Mutating a nanobody against ribosomal protein S16

The target is S16, a protein of the small (40S) ribosomal subunit, here from a ciliate of the Spirotrichea. The binding site is mostly helical and mixes hydrophobic side chains with charged ones.

Target sequence: MESQKMVQCFGRKKNAVAVATCVKGKGIIRVNGRPLELVEPANLRIKLYEPILLVGGKQFKRVTMRIRVRGGGASNQIFAIRQAMAKALLAYYQKYEDEQSKRELKDLFLQYDRNLLVSDYRRCEPKKFGGKGARARYQKSYR

Starting nanobody: QVQLQESGGGLVQPGGSLRLSCAASGTDLSENDMGWYRQAPGKERELVASILPSGLLLYAESVEGRFTISRDNVKNTLYLQMNSLKPEDTAMYYCRDFDRRSWGQGTQVTVSS

Predicted structure:
């Protein structure tokens, strides 16, 4: 098996943080272990599909994405997930596909929602690496 | 060459109903992600409904419960049934084939007070 193509990107809206891991695949997208079409609430589900619909679903069928989202409310989590998905697709194309396809995707995203690719987070909730498990401290001390 | 032609718009009173149609050629609606956008004057286009090949239906919160998207695979036509229309639904409505990145010409819906 050849080494797997992979990228990882973050999306954030206030206290909501989403981490998208994107690998080569067949279009499977999961959020916190659930298939995208089953993510609640149903009335916000269209917002999760907007980045997919915007670029044409076939672009997403070349990848598999696993997304973990934490914090914030439902609306902010949706925004964070959308951002993580868009950034991950672009990063995957930049690293493993051609630059022209990546530019076309970026232009589509920016024309639709200029904030989709821009993080709006601040250090309003610090990500303290020594405040949780002991393991996080040893990894962050030498950065 | 993909062609999408919307029809069915018009002037309607609040509370009324309209059904929009989008006839497609050069593409197979049953295999593509399809949807309806609307654009009010001075505003950006807004996705209001989408139907995926799997049959998954997606609606914007502003129209959920009032609008119904559907398709007829034999006629290769996409529909948007709009009920309980409100003045804020006034807009140019566009059919979109997301996989082909194609738009129709639009059909005007006006809900007069």

Residues are numbered sequentially along each chain, not by an antibody scheme. The site takes in the target's Glu37, the stretch from Asn43 to Gln59, and a helix running through Glu104 and Tyr112. All structures and binding effects here are predictions rather than measurements, and they may be mistaken. Each design mutates the nanobody and is compared with the parent, the best design so far.

What happens when Leu52Ile in CDR2 is combined with Phe98Ser in CDR3? The pair is predicted to be strongly beneficial. Ile52 gives up the leucine's steady packing against target Tyr49, while Ser98 still touches target Leu53, as the phenylalanine did, and adds a hydrogen bond to its backbone. The nanobody's Arg96 also bonds to that backbone, and its Tyr37 and Leu47 now meet target Tyr112. The smaller serine may let the nanobody settle closer, though this design cannot separate the mutations. It becomes the parent.

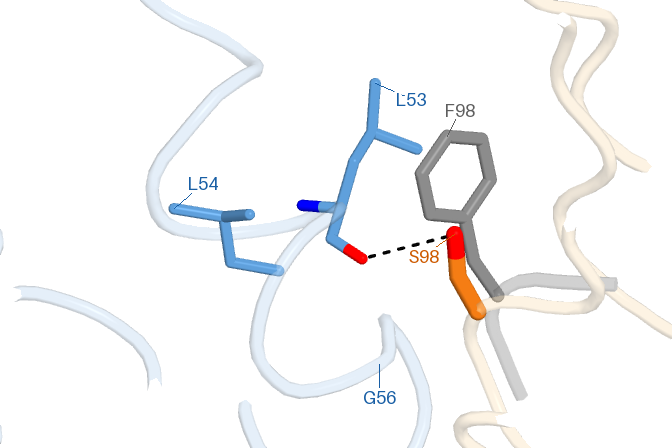
Phe98Ser, with the old side chain in gray, the new one in orange, and target Leu53, Leu54 and Gly56 in blue. Dashes in these pictures mark polar contacts in a single prediction; some don't hold up in repeat predictions, and the text doesn't count them.

How does Glu31Tyr in CDR1 fare alongside Arg101Val in CDR3? The predicted effect is severely deleterious, and no reliable binding pose emerges. Glu31 only grazes target Lys58, but Arg101 hydrogen-bonds to target Gln59 and the Val55 backbone and lies against Val55 and Leu108. Valine lacks both the reach and the polar tip, making it the likelier culprit.

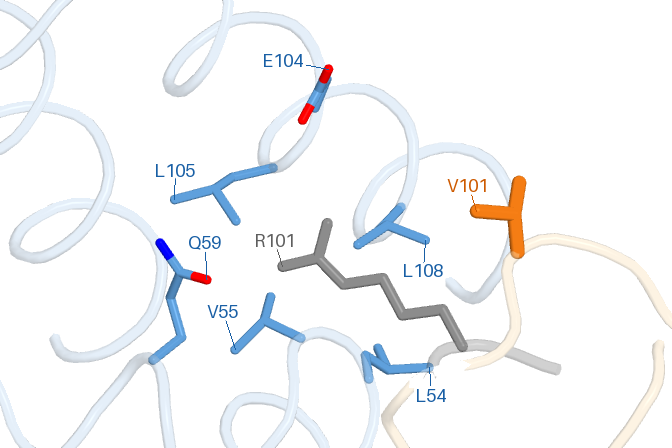
Arg101Val, overlaid on the parent's pose, near target Val55, Gln59 and Leu108.

What about Leu58Ile in CDR2 with Ser98Leu? These too are predicted to be highly deleterious, leaving the complex uncertain. In the parent, Leu58 rests on target Ile46 and Tyr49. Isoleucine branches closer to the backbone and may fit there poorly, while leucine at 98 cannot make the serine's hydrogen bond to target Leu53.

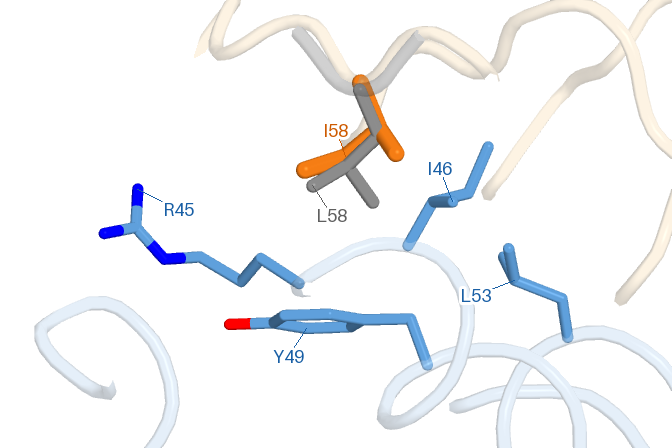
Leu58Ile, overlaid on the parent's pose, near target Arg45, Ile46 and Tyr49.

What does Asp33Asn do in CDR1? It is predicted to be beneficial. Asn33 stays against target Leu53 but loses the aspartate's hydrogen bond to the Gly57 backbone. The nanobody's Asp99 and Arg101 also stop packing against target Lys58 and Val55, respectively. These losses do not explain the gain, although a neutral amide may be easier than a charge to bury beside a leucine. The parent now carries Asn33.

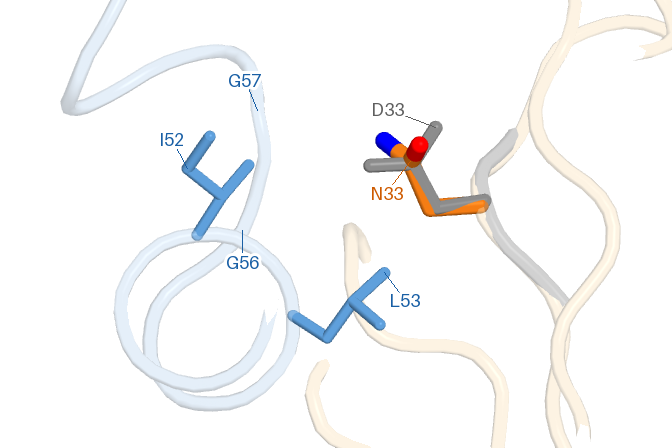
Asp33Asn beside target Ile52, Leu53, Gly56 and Gly57.

What follows from Arg96Tyr and Ser98Arg, both in CDR3? A strongly deleterious effect is predicted, with no dependable pose. The parent's Arg96 lies on target Leu54 and hydrogen-bonds to the backbone of Leu53 and Leu54, while Ser98 bonds to that of Leu53. Backbone carbonyls near a helix end welcome such donors. Tyrosine probably cannot reproduce the arginine's bonds, and arginine may be too large for position 98.

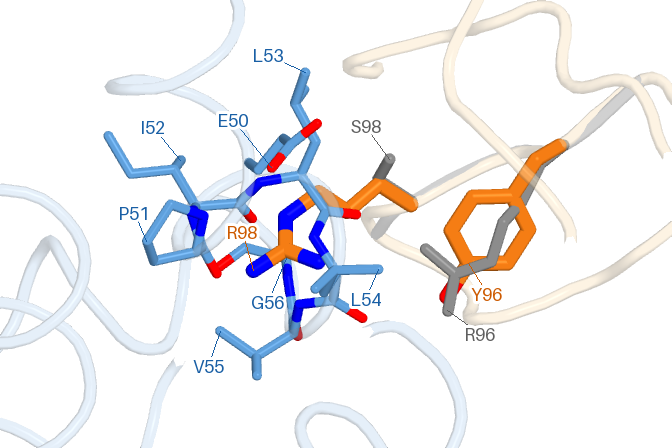
Ser98Arg and Arg96Tyr, overlaid on the parent's pose, near target Leu53 and Leu54.

Now take Tyr59Ile in CDR2 with Asp99Leu in CDR3: what is the effect? It is predicted to be very deleterious, and the nanobody cannot be placed with confidence. Tyr59 merely brushes target Asn43 and Ile46, whereas Asp99 hydrogen-bonds to the Gly57 backbone. Leucine cannot keep that bond, a plausible cause, though the other mutation may contribute.

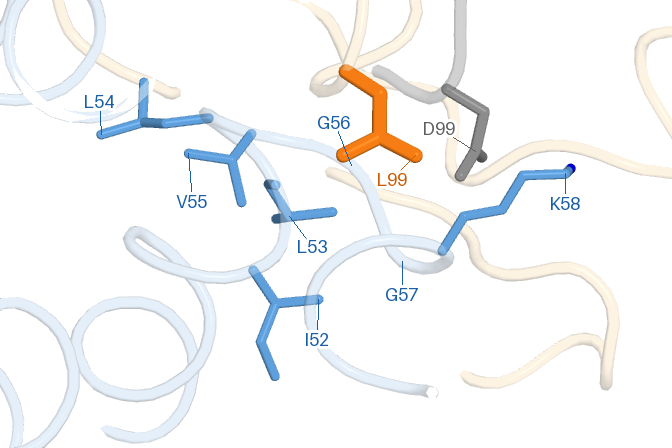
Asp99Leu, overlaid on the parent's pose, near target Gly56, Gly57 and Lys58.

How does Leu58Val perform alone? The mutation is predicted to be sharply deleterious and yields no trustworthy pose. Leu58 spans target Arg45, Ile46 and Tyr49. Valine is also hydrophobic, but it is shorter and branches early, like the isoleucine tried before, which suggests that shape matters here.

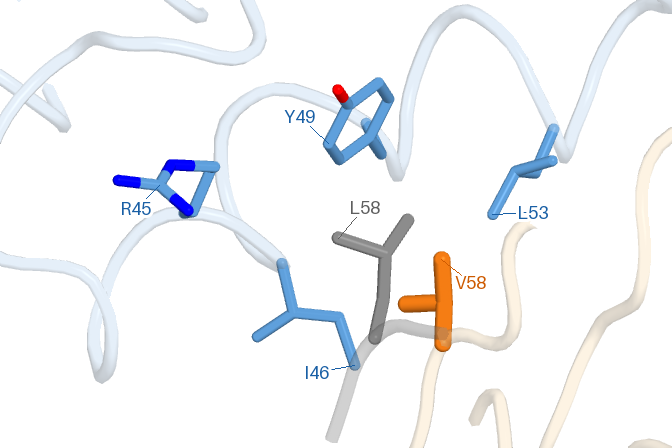
Leu58Val facing target Arg45, Ile46, Tyr49 and Leu53.

And Leu58Met together with Arg101Leu? The combination is predicted to be strongly deleterious. Met58 keeps the leucine's partners, and Leu101 packs on target Val55 and Leu108, but the arginine's hydrogen bond to the Val55 backbone and its salt bridge to Glu104 are gone. The nanobody's Arg96 also slips off target Leu54, while its Leu47 gains Leu53. Hydrophobic contact seems a poor substitute for the polar links, though methionine may share the blame.

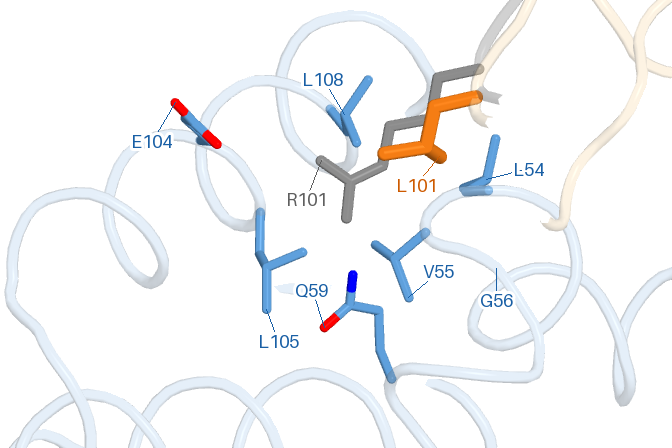
Arg101Leu among target Val55, Glu104 and Leu108.

What comes of Asn33Trp with Leu58Glu? The prediction is again heavily deleterious. Trp33 extends beyond target Leu53 to Tyr49, Ile52 and Gly57, and Glu58 keeps the leucine's neighbors while forming a salt bridge with Arg45. The nanobody's Leu47 gains packing too, so the contacts do not account for the result. Burying a charge against target Ile46 and Tyr49, or accommodating tryptophan, may cost more than it returns.

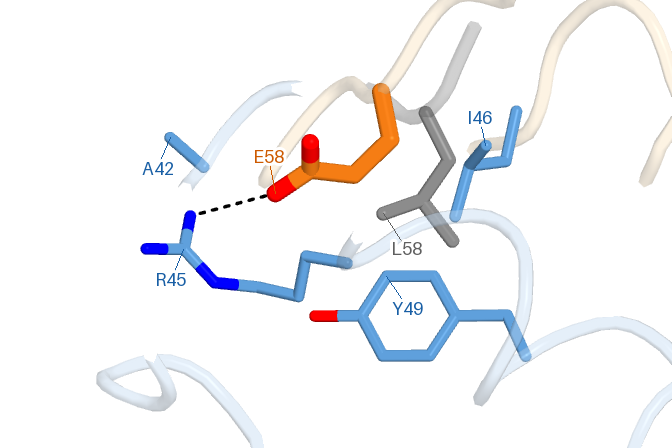
Leu58Glu beside target Arg45, Ile46 and Tyr49.

What is the effect of Asp99Ser? It is predicted to be highly deleterious, with no convincing pose. Serine is polar, but shorter than aspartate and uncharged. Together with the earlier leucine, this suggests that position 99 needs a carboxylate able to reach the target's Gly57 backbone.

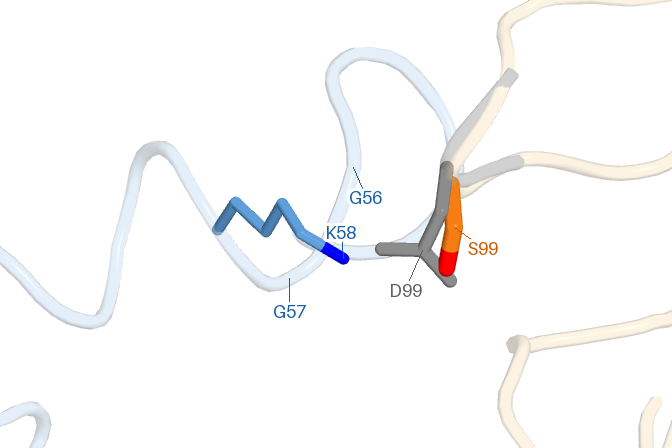
Asp99Ser, overlaid on the parent's pose, near target Gly56, Gly57 and Lys58.

How do Ser50Asp and Leu56Gln behave in CDR2? Together they are predicted to be very deleterious. Gln56 only skims target Tyr49, where leucine packed well, and Asp50 presses a charge against Leu53, which serine scarcely touched. In CDR3, Arg96 loses its hold on target Leu54 and Ser98 its bond to Leu53. Added polarity on this hydrophobic face may be unsettling the wider interface.

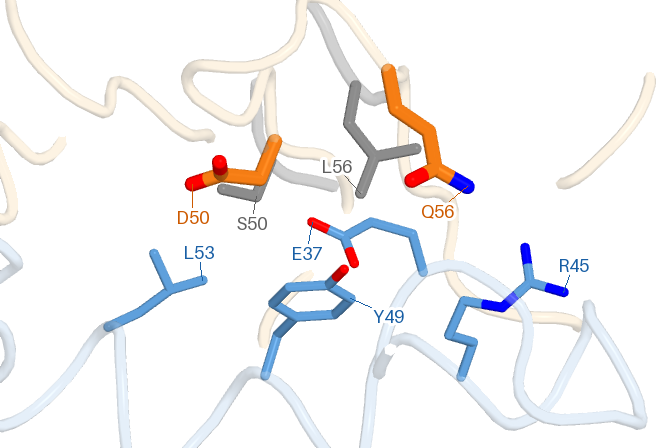
Leu56Gln and Ser50Asp near target Tyr49 and Leu53.

What does Leu56Phe do by itself? A strongly deleterious change is predicted. Phe56 retains the contact with target Tyr49 and adds one with Glu37, so no missing contact explains it. Perhaps leucine fits the tyrosine better than either a rigid ring or a polar glutamine.

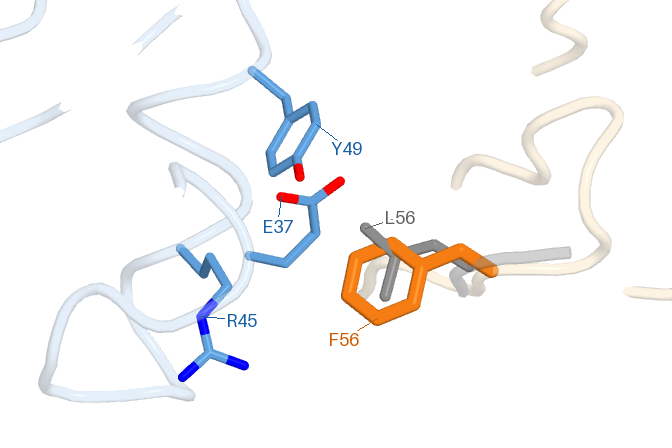
Leu56Phe beside target Glu37, Arg45 and Tyr49.

Consider Ile52Asn with Tyr59Glu: how does it compare? It is predicted to be severely deleterious, and the pose becomes unreliable. Ile52 sits only lightly against target Tyr49 and Leu53, as Tyr59 does against Asn43 and Ile46. Such faint contacts explain little, though these residues might support CDR2's shape or shield the hydrophobic surface.

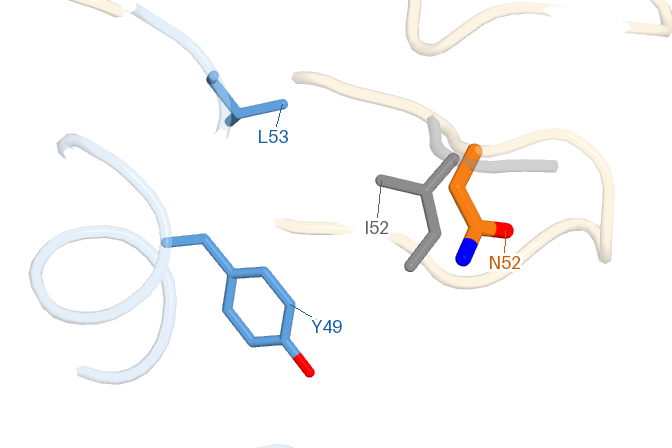
Ile52Asn, overlaid on the parent's pose, near target Tyr49 and Leu53.

What results from Arg96Trp and Arg101Trp? The pair is predicted to be strongly deleterious, without a credible complex. The parent's arginines bond to the target backbone from Leu53 to Val55, and Arg101 pairs with Glu104. Tryptophan is bulky, uncharged and a much more limited donor, so it probably cannot rebuild this network.

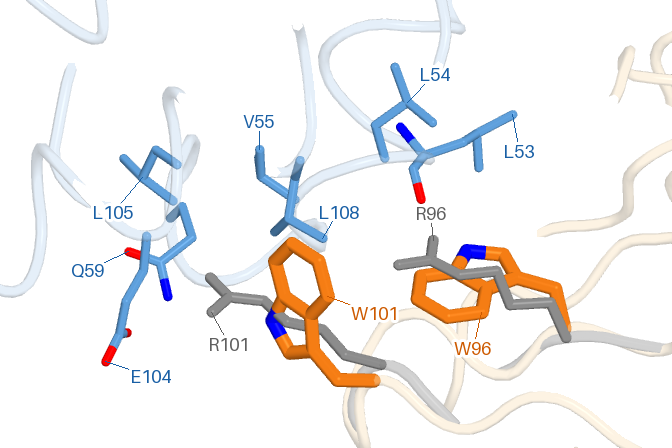
Arg101Trp and Arg96Trp, overlaid on the parent's pose, near target Leu53, Leu54, Val55 and Glu104.

And if the mutations are Arg96Tyr and Arg101Met? The predicted effect is likewise very deleterious, with no well-defined pose. Methionine resembles arginine's flexible stalk and could lie on target Leu108, but it offers no charge for Glu104 and no donor for Val55. This again points to the arginines' polar tips, although neither arginine is mutated alone.

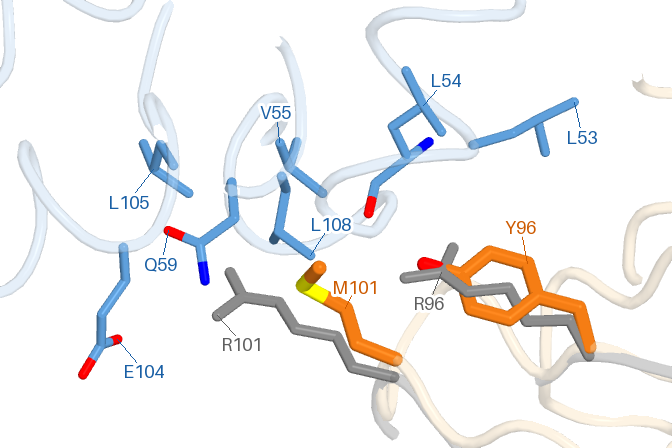
Arg101Met and Arg96Tyr, overlaid on the parent's pose, near target Leu54, Val55, Glu104 and Leu108.

How does Ile52Leu fare with Asp99Glu? This design is predicted to be beneficial. Leu52, the starting residue, restores packing on target Tyr49. Glu99 keeps the hydrogen bond to the Gly57 backbone, adds one to the Lys58 backbone and rests against Gly56, presumably through its longer reach. Either mutation could be responsible, and both pass into the new parent.

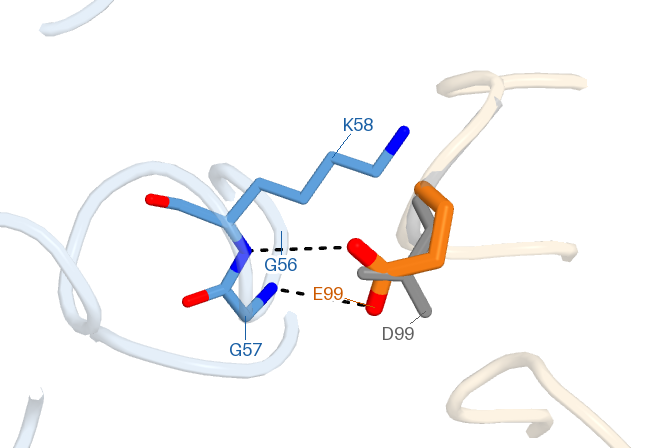
Asp99Glu beside target Gly56, Gly57 and Lys58.

What does Ser98Phe do in this parent? The reversion is predicted to be strongly deleterious. Phe98 still touches target Leu53 but cannot hydrogen-bond to it. The nanobody's Arg96 loses its bonds to target Leu53 and Leu54, and Leu47 its backbone bond to Tyr112. This nearly mirrors the first design, suggesting that serine supplied that gain and leaves room for other residues to engage. The parent is retained.

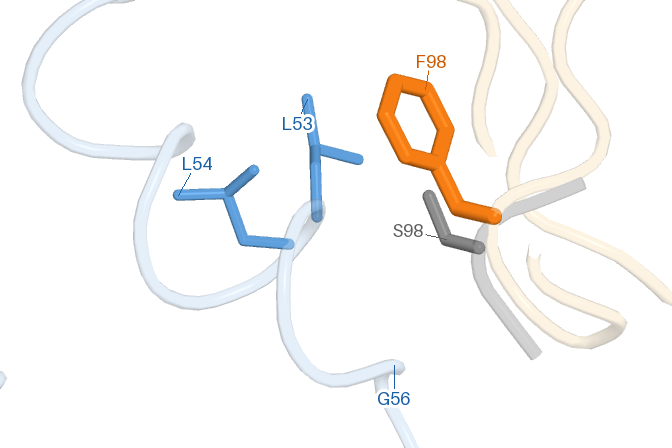
Ser98Phe beside target Leu53, Leu54 and Gly56.

The best design overall carries Asp33Asn, Phe98Ser and Asp99Glu. It has a confidently modelled interface and is predicted to be far better than the start.

Final nanobody: QVQLQESGGGLVQPGGSLRLSCAASGTDLSENNMGWYRQAPGKERELVASILPSGLLLYAESVEGRFTISRDNVKNTLYLQMNSLKPEDTAMYYCRDSERRSWGQGTQVTVSS

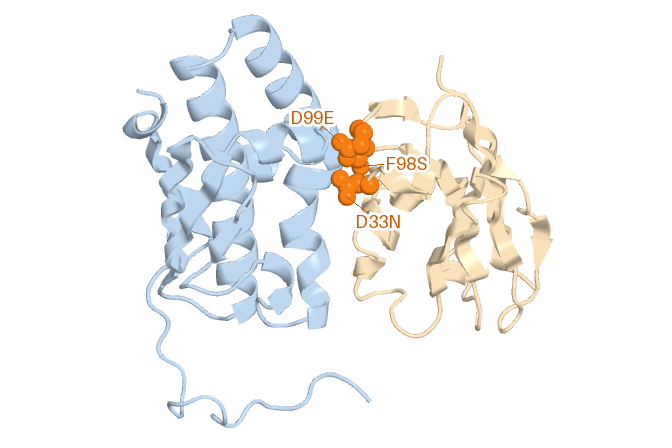
The final complex, with the target in pale blue, the nanobody in pale orange and side chains that differ from the start as orange spheres.

For this target, the predictions favor leucines at nanobody positions 52, 56 and 58, covering target Tyr49 and, from 58, Arg45 and Ile46. Beside target Leu53, they favor a neutral asparagine at 33 and a small serine at 98. CDR3 does best with polar groups that reach the target backbone: Arg96 for Leu53 and Leu54, Glu99 for Gly57 and Lys58, and Arg101 for Val55, with a salt bridge to Glu104. The framework's Tyr37, Leu47 and Glu61, never varied, add contacts with target Tyr112, Ile46 and Asn43.

The predictions disfavor bulk at 98, loss of the carboxylate at 99, valine at 58 and phenylalanine at 56. On evidence from paired mutations only, they also argue against replacing the arginines or adding charge against the hydrophobic face. Extra contacts alone do not ensure better predicted binding.